# Editing a minibinder against the ribonuclease YbeY

The target was YbeY from Mycoplasmatota, an RNase involved in ribosomal RNA maturation; the sequence may represent one domain.

Target sequence: MLESVTKKLNSLSKKSQINLTKLLRIINQQISDYFRIKINLYYEIIWLTKQESLNFNIKYRKRHYVADVISVPLWQDQTLVTPLLGEIYLCFAQIKKQAKKYEVSFLSELARMLIHGILHLLEFDHEIDATWEYITMEIQDKIHEMVLKRYQDDNN

The binder had 63 residues and two helices.

Starting sequence: DRREELKRKIKVFIRLVKKLKDLMKKLKDNGNPSIQVKIKILEKILVVLLENIIELKEEIEQE

Here is the predicted structure of the unmutated complex.
């Protein structure tokens, strides 16, 4: 599930020895509370190198660039016994690059990408273009703010 | 134009209420847990959209 990704973060993160297990616990709690989700749902996180992200983005989206996050929803398989939402593929190096570009901490950008990926797995409805994008961004920002506050305040 | 933005948001709100009604009917016919989650998500989106509509209307009235 998360072990190989956690090892990668520890080796690449200079200052923040980010506790990925703690971060995901806080994100999952905040999302579940915000939407009042009471049933058990789960997803998988896969960390990709730059090359793996490029190869996967070509295969999955027919795009020739390194992707920061790719969400692969699996919820529509009606034969599933368990509530598996899907898979989130993240490129550590690309997220670090974006954090520098946006002048934010790596923790902040990583949390933003994880929240975005998870909400995409929950099928934030894409029926409406600009209005939908605005509302989903507002929701993501609210959750992101709470997650960062809880992460800083929580000693776990 | 701000008034056109308000009209678009109201049209989206009405469409999303219709979608919510459809999901509630599907839930009654098929107790799939994913439908329950979709309903809860849409309810939150509708609350946020309504808040945005109210704020925009107030801003237009202050102009």
């Amino acid at each position: 599930m998360l072990e190989s990704v956690t090892k990668k973060l520890n080796s690449l993160s200079k200052k923040s020895q980010i506790n990925l297990t703690k971060l995901l616990r806080i994100i999952n709690q905040q999302i579940s509370d915000y939407f009042r989700i009471k049933i058990n749902l789960y997803y998988e996180i896969i960390w990709l190198t730059k090359q793996e992200s490029l190869n996967f983005n070509i295969k999955y989206r027919k795009r020739h660039y390194v992707a920061d996050v790719i969400s692969v929803p699996l919820w529509q398989d009606q034969t599933l016994v368990t509530p598996l939402l899907g898979e989130i593929y993240l490129c550590f190096a690309q997220i670090k690059k974006q954090a520098k570009k946006y002048e934010v901490s790596f923790l902040s950008e990583l949390a933003r990408m994880l929240i975005h990926g998870i909400l995409h797995l929950l099928e934030f409805d894409h029926e409406i273009d600009a209005t939908w994008e605005y509302i989903t961004m507002e929701i993501q920002d609210k959750i992101h703010e709470m997650v960062l506050k809880r992460y800083q305040d929580d000693n776990n | 134009d701000r008034r056109e933005e308000l009209k678009r948001k109201i049209k989206v709100f009405i469409r999303l209420v219709k979608k919510l009604k459809d999901l509630m009917k599907k839930l009654k016919d098929n107790g799939n847990p994913s439908i329950q989650v979709k309903i809860k998500i849409l309810e939150k989106i509708l609350v946020v959209l309504l808040e945005n509509i109210i704020e925009l209307k107030e801003e237009i009235e202050q102009e």

The target's site combined helical residues, including Tyr34, Phe35, Leu122 and several from Thr131 to Ile139, with loops carrying Arg36, Trp75 and Glu123. Nothing was made or assayed, so every structure and outcome here was computed. Each design edited the incumbent, the best binder so far, and was compared with it.

## Design 1: histidine in place of Lys44

Lys44, on the binder's second helix, lay against the target's Tyr34 and Phe35, near the like charge of Arg36. With histidine there, the design came out behind in the prediction. His44 kept Phe35 but traded packing on Tyr34 for a hydrogen bond to its backbone. Lysine's flexible chain probably covered these rings better.

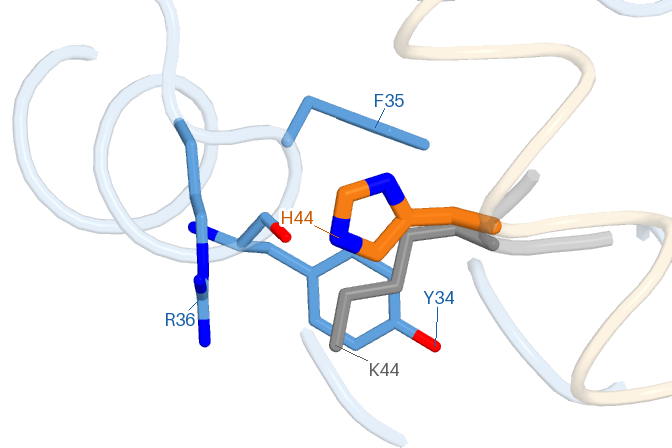
Histidine (orange) in place of Lys44 (gray), with the target's Tyr34, Phe35 and Arg36 (blue). Here and below, any dashes link polar atoms that lie close in one sampled model; some don't hold up in repeat predictions, and the text doesn't count them.

## Design 2: phenylalanine in place of Lys9, alanine in place of Glu61

Lys9, on the binder's first helix, only grazed the target's Thr131 and Tyr134, while Glu61, on the second, had no lasting contact. The calculation strongly favored the pair of edits, and this design became the incumbent. Phe9 packed on both target residues; Ala61 stayed clear. An aromatic ring settling against tyrosine was the likelier explanation, though neither edit was tried alone.

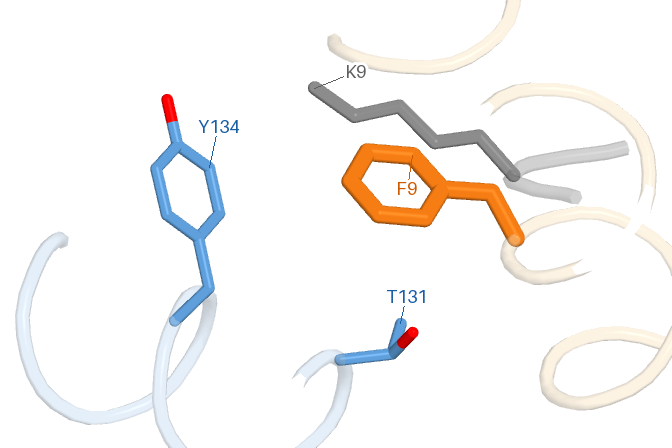
Phenylalanine in place of Lys9, with the target's Thr131 and Tyr134.

## Design 3: glutamate in place of Ser34

The binder's Ser34, early in the second helix, rested on the target's Trp75. Glutamate there was strongly disfavored by the calculation, which found no reliable binding arrangement. A longer, charged side chain may not have fitted beside the tryptophan ring.

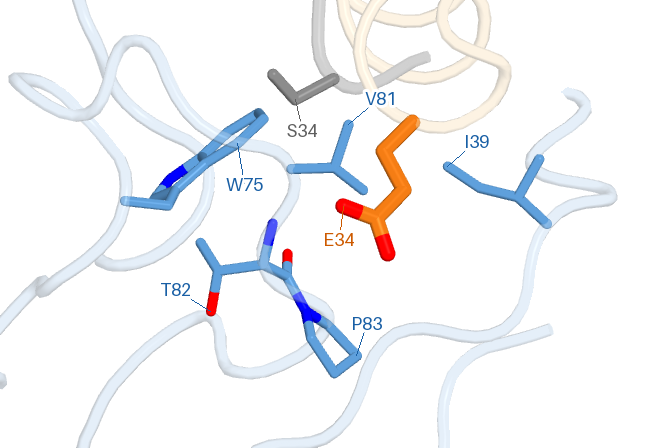
Glutamate in place of Ser34, overlaid on the incumbent's pose, with the target's Ile39, Trp75 and Pro83.

## Design 4: alanine in place of Val37, aspartate in place of Val47

On the binder's second helix, Val37 nestled among the target's Ile37, Ile39, Leu41 and Trp75, whereas Val47 made no consistent contact. The design came out far behind in the prediction and could not be placed with confidence. Alanine may have underfilled the hydrophobic patch, or aspartate may have weakened the helix.

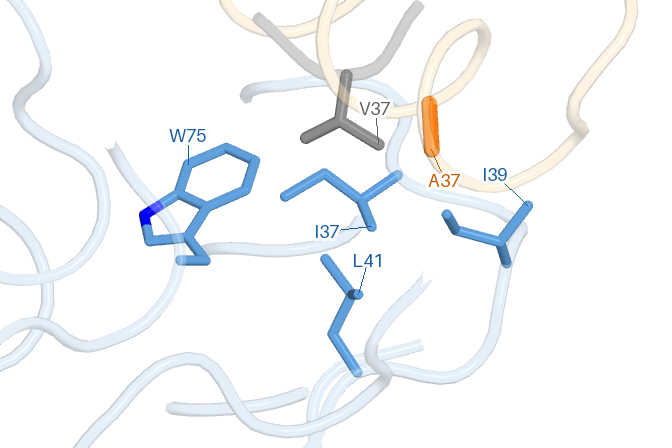
Alanine in place of Val37, overlaid on the incumbent's pose, with the target's Ile37, Ile39, Leu41 and Trp75.

## Design 5: valine in place of Leu23

Leu23, on the binder's first helix, had no persistent contact with the target. The valine variant was predicted to bind much more weakly, and its placement was uncertain. The contacts offered no explanation; perhaps leucine helped the binder's helices fit together.

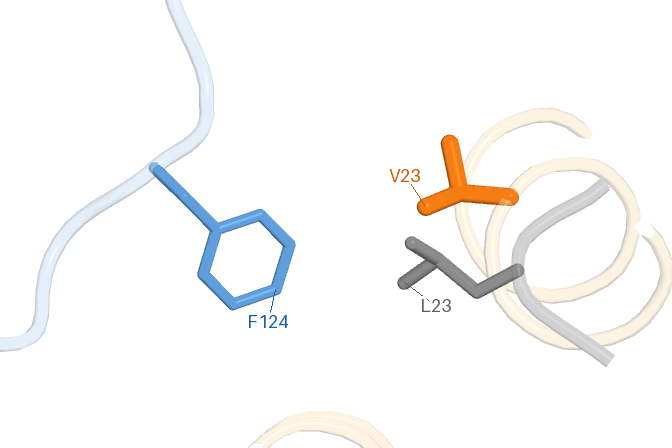
Valine in place of Leu23, overlaid on the incumbent's pose, with the target's Phe124.

## Design 6: methionine in place of Lys38, leucine in place of Val48

Along the binder's second helix, Lys38 touched the target's Trp75, and Val48 touched Ile135, Glu138 and Ile139. These edits were heavily disfavored by the calculation. Met38 still reached Trp75 and Leu48 kept the isoleucines, but Leu48 lost Glu138, as did the binder's Asn52, which had hydrogen-bonded to it. Leucine's bulk may have displaced the helix, although removing lysine's charge could also have mattered.

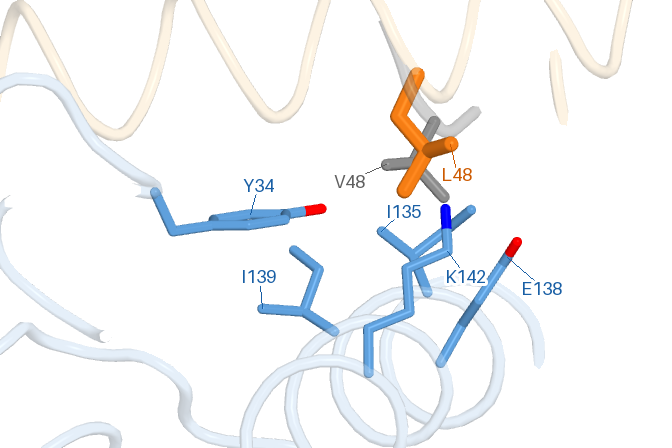
Leucine in place of Val48, with the target's Ile135, Glu138 and Ile139.

## Design 7: arginine in place of Lys44, histidine in place of Asn52

The binder's Lys44 lay on the target's Tyr34 and Phe35; farther along the same helix, Asn52 touched Ile135 and hydrogen-bonded to Glu138. Weaker binding was predicted for this combination. Arg44 retained both aromatic partners, but His52 switched to packing and hydrogen bonding with the target's Tyr134, and the binder's Val48 lost Ile135. That rearrangement plausibly cost more than it returned, though arginine's share was unresolved.

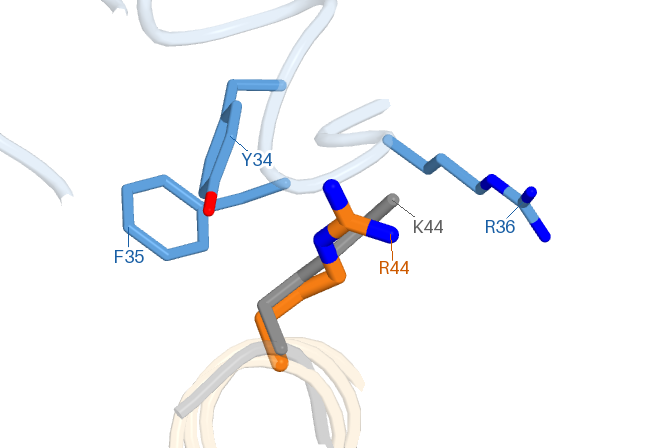
Arginine in place of Lys44, with the target's Tyr34, Phe35 and Arg36.

## Design 8: tyrosine in place of Leu23

The binder's Leu23, without a regular target partner, became tyrosine. The prediction put this design far behind and gave no trustworthy pose. Contacts again did not explain it, but setbacks with both smaller and larger residues suggested that the binder's fold relied on leucine's shape.

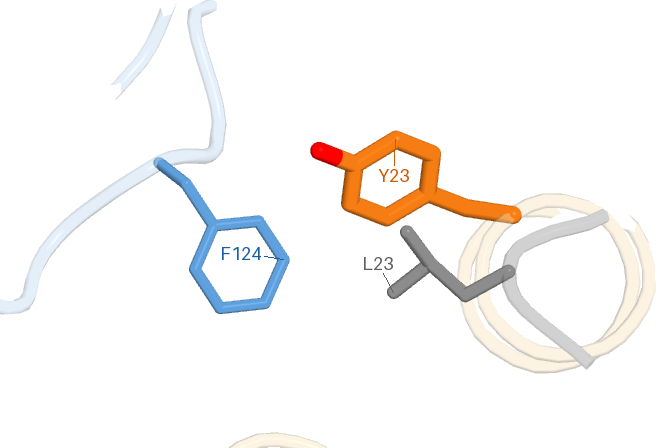
Tyrosine in place of Leu23, overlaid on the incumbent's pose, with the target's Phe124.

## Design 9: histidine in place of Lys38

The binder's Lys38 leaned on the target's Trp75. Histidine was disfavored by the calculation. His38 packed on the target's Thr79 and Leu80 and hydrogen-bonded to Glu123 and the Leu80 backbone, but the binder shifted. Its Phe9 and Val12 lost their contacts, while its Arg8 met the target's Thr131 and its Glu5 met Tyr134, close to the like-charged Glu138. Local gains apparently came at the first helix's expense.

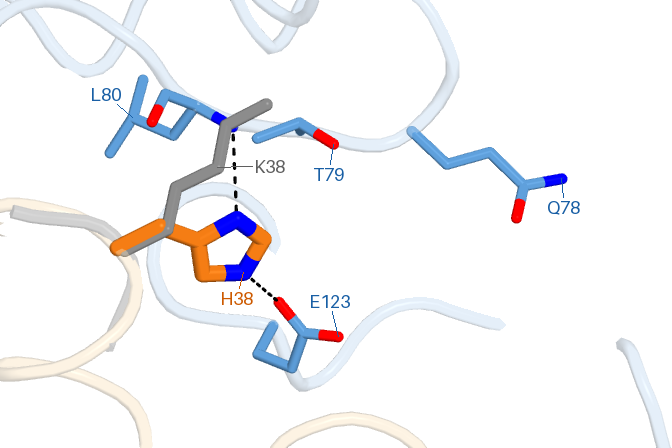
Histidine in place of Lys38, with the old binder overlaid on the new pose and the target's Thr79, Leu80 and Glu123.

## Design 10: phenylalanine in place of Lys44

Phenylalanine replaced the binder's Lys44, which rested on the target's Tyr34 and Phe35. Predicted binding was much weaker, with no dependable pose. As with histidine, a rigid ring seemed a poor substitute for a flexible chain, even beside aromatic neighbours.

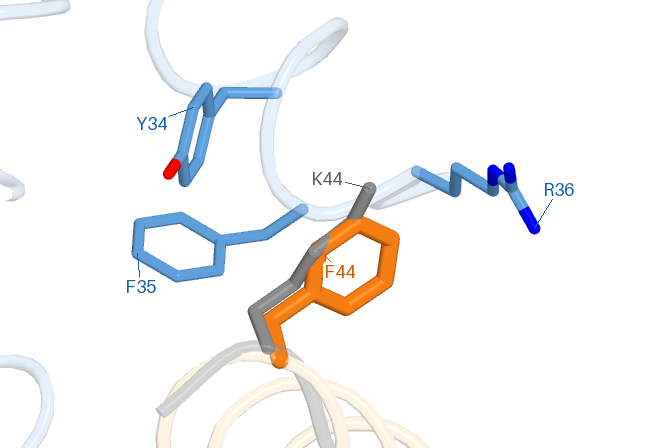
Phenylalanine in place of Lys44, with the target's Tyr34, Phe35 and Arg36.

## Design 11: lysine in place of Leu49

Leu49, on the binder's second helix, packed against the target's Ile135. Lysine there left the design far behind in the prediction, its position on the target unresolved. Bringing a charge into a hydrophobic contact probably carried a penalty for shedding water.

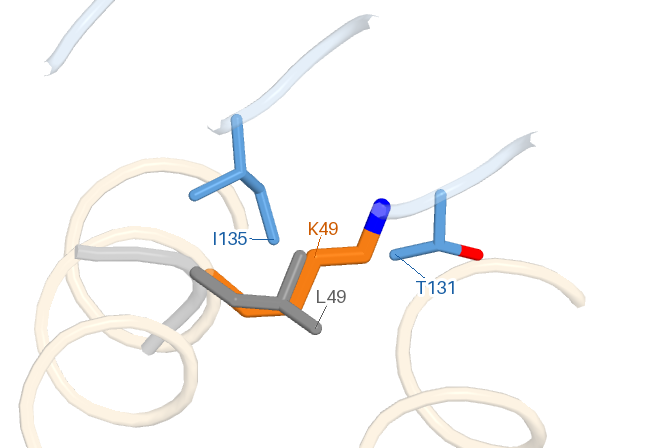
Lysine in place of Leu49, with the target's Thr131 and Ile135.

## Design 12: glutamate in place of Lys44, isoleucine in place of Asn52

The binder's Lys44 covered the target's Tyr34 and Phe35, and its Asn52 met Ile135 and Glu138. The calculation strongly disfavored the two edits and settled on no convincing pose. Isoleucine could not supply asparagine's hydrogen bond, and glutamate offered less hydrocarbon for packing; either might have outweighed any attraction to the target's Arg36.

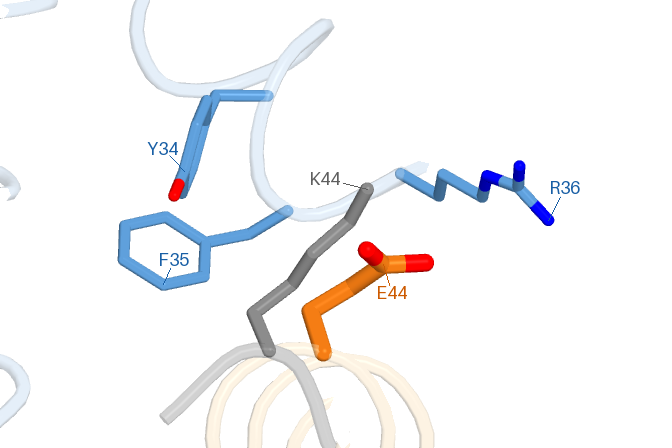
Glutamate in place of Lys44, overlaid on the incumbent's pose, with the target's Tyr34, Phe35 and Arg36.

## Design 13: tryptophan in place of Phe9

The binder's Phe9 sat against the target's Thr131 and Tyr134. With tryptophan, the design was predicted to bind far more weakly. The binder moved: Trp9 landed on the target's Ile135 and Ile139, and Glu5 and Arg8 took over Phe9's partners, bringing Glu5 near the target's Glu138. The binder's Ser34 lost Trp75, and its Val37 lost Ile37 and Ile39. The larger ring probably did not fit the original spot.

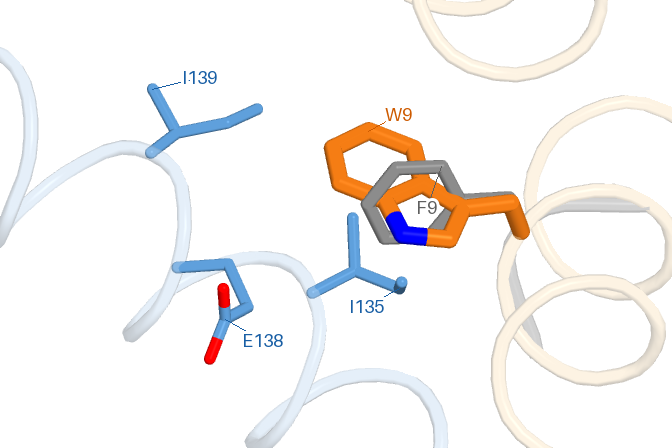
Tryptophan in place of Phe9, with the old binder overlaid on the new pose and the target's Ile135, Glu138 and Ile139.

## Design 14: phenylalanine in place of Val48, histidine in place of Asn52

The binder's Val48 and Asn52 both touched the target's Ile135 and Glu138, with Val48 also reaching Ile139. This design came out far behind in the prediction, without a credible pose. Two rings a helical turn apart may have crowded the target's helix, though their effects could not be separated.

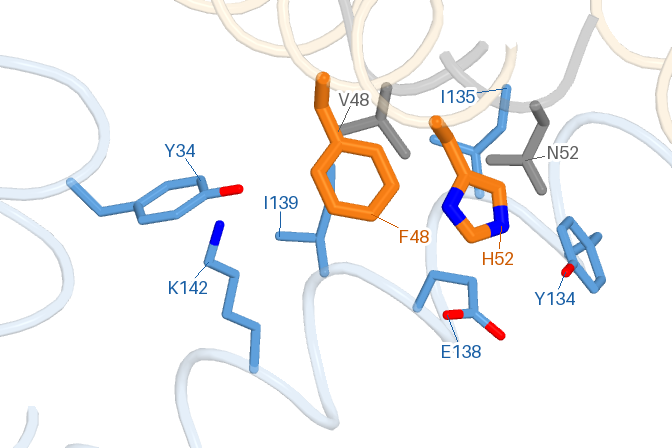
Phenylalanine in place of Val48 and histidine in place of Asn52, with the target's Ile135, Glu138 and Ile139.

## Design 15: asparagine in place of Lys40

Lys40, on the binder's second helix, packed on the target's Arg36 and hydrogen-bonded to its backbone. The asparagine variant was predicted to bind more tightly and became the incumbent. Asn40 gave up the packing but hydrogen-bonded to the backbones of both Phe35 and Arg36. A short, neutral amide likely suited those exposed peptide groups while removing a positive charge beside arginine.

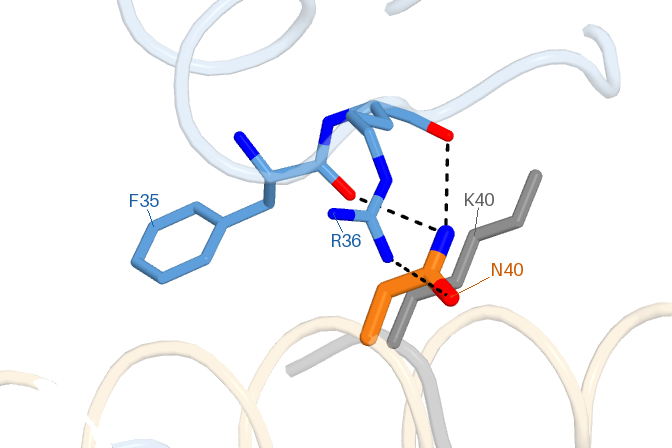
Asparagine in place of Lys40, with the target's Phe35 and Arg36.

## Design 16: leucine in place of Phe9

Leucine replaced the binder's Phe9, the partner of the target's Thr131 and Tyr134. The calculation disfavored it. Leu9 held no stable contact, and the binder's Leu16, Leu23 and Lys26 lost the target's Trp132, Gln78 and Asp77, respectively. Its Arg15 gained a hydrogen bond to the target's Glu127 backbone and its Lys19 a salt bridge to Asp125, apparently without compensating. Leucine probably lacked the reach and flat face to anchor this helix.

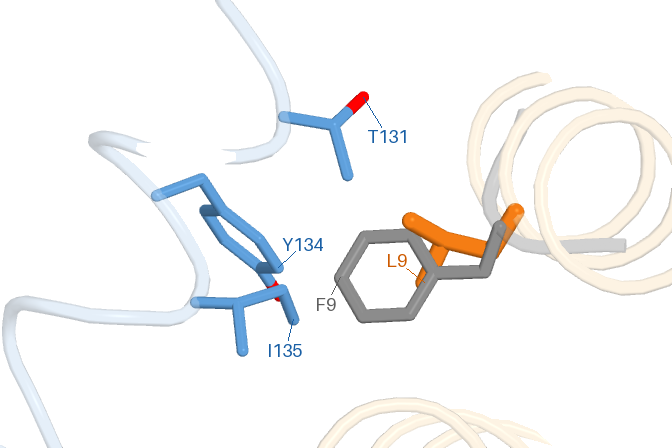
Leucine in place of Phe9, with the target's Thr131, Tyr134 and Ile135.

## The resulting binder

Design 15 was the best overall, carrying phenylalanine in place of Lys9, asparagine in place of Lys40 and alanine in place of Glu61. It came out far ahead of the start in the prediction, with a confidently modelled interface.

Final sequence: DRREELKRFIKVFIRLVKKLKDLMKKLKDNGNPSIQVKINILEKILVVLLENIIELKEEIAQE

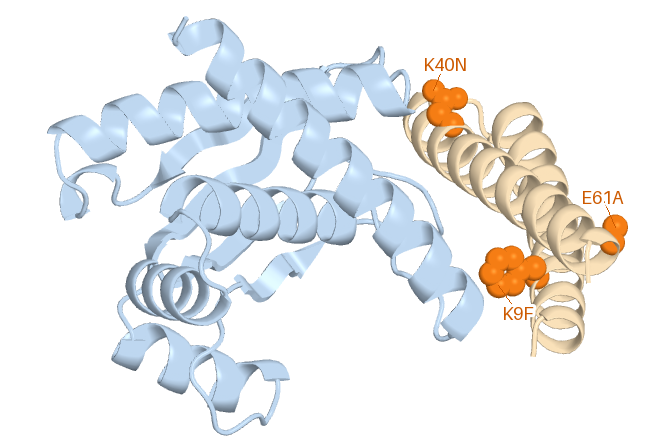
The final complex, with the target pale blue, the binder pale orange and side chains differing from the start as orange spheres.

## What this target wants from a binder

The predictions favored a closely fitted hydrophobic strip on the binder's second helix: Val37 against the target's Ile37, Ile39 and Trp75, Val48 against Ile135 and Ile139, and Leu49 against Ile135. The binder's Ile41 and Ile45, never edited, completed it around the target's Phe124. On the first helix, position 9 was best served by phenylalanine against the target's Thr131 and Tyr134, with leucine seemingly too small and tryptophan too large.

Around that strip, the predictions favored compact polar residues: Ser34 beside the target's Trp75, Asn40 on the Phe35 and Arg36 backbone, and Asn52 at Glu138. Flexible lysines were preferred at binder positions 38, by the target's Trp75 and Glu123, and 44, over Tyr34 and Phe35.

The calculations argued against charge at binder positions 34 and 49, rings at 38 and 44, and replacing Leu23. Shrinking Val37, enlarging Val48 and replacing Asn52 also looked unfavorable, but only in paired edits. New contacts did not pay off when established packing was lost elsewhere.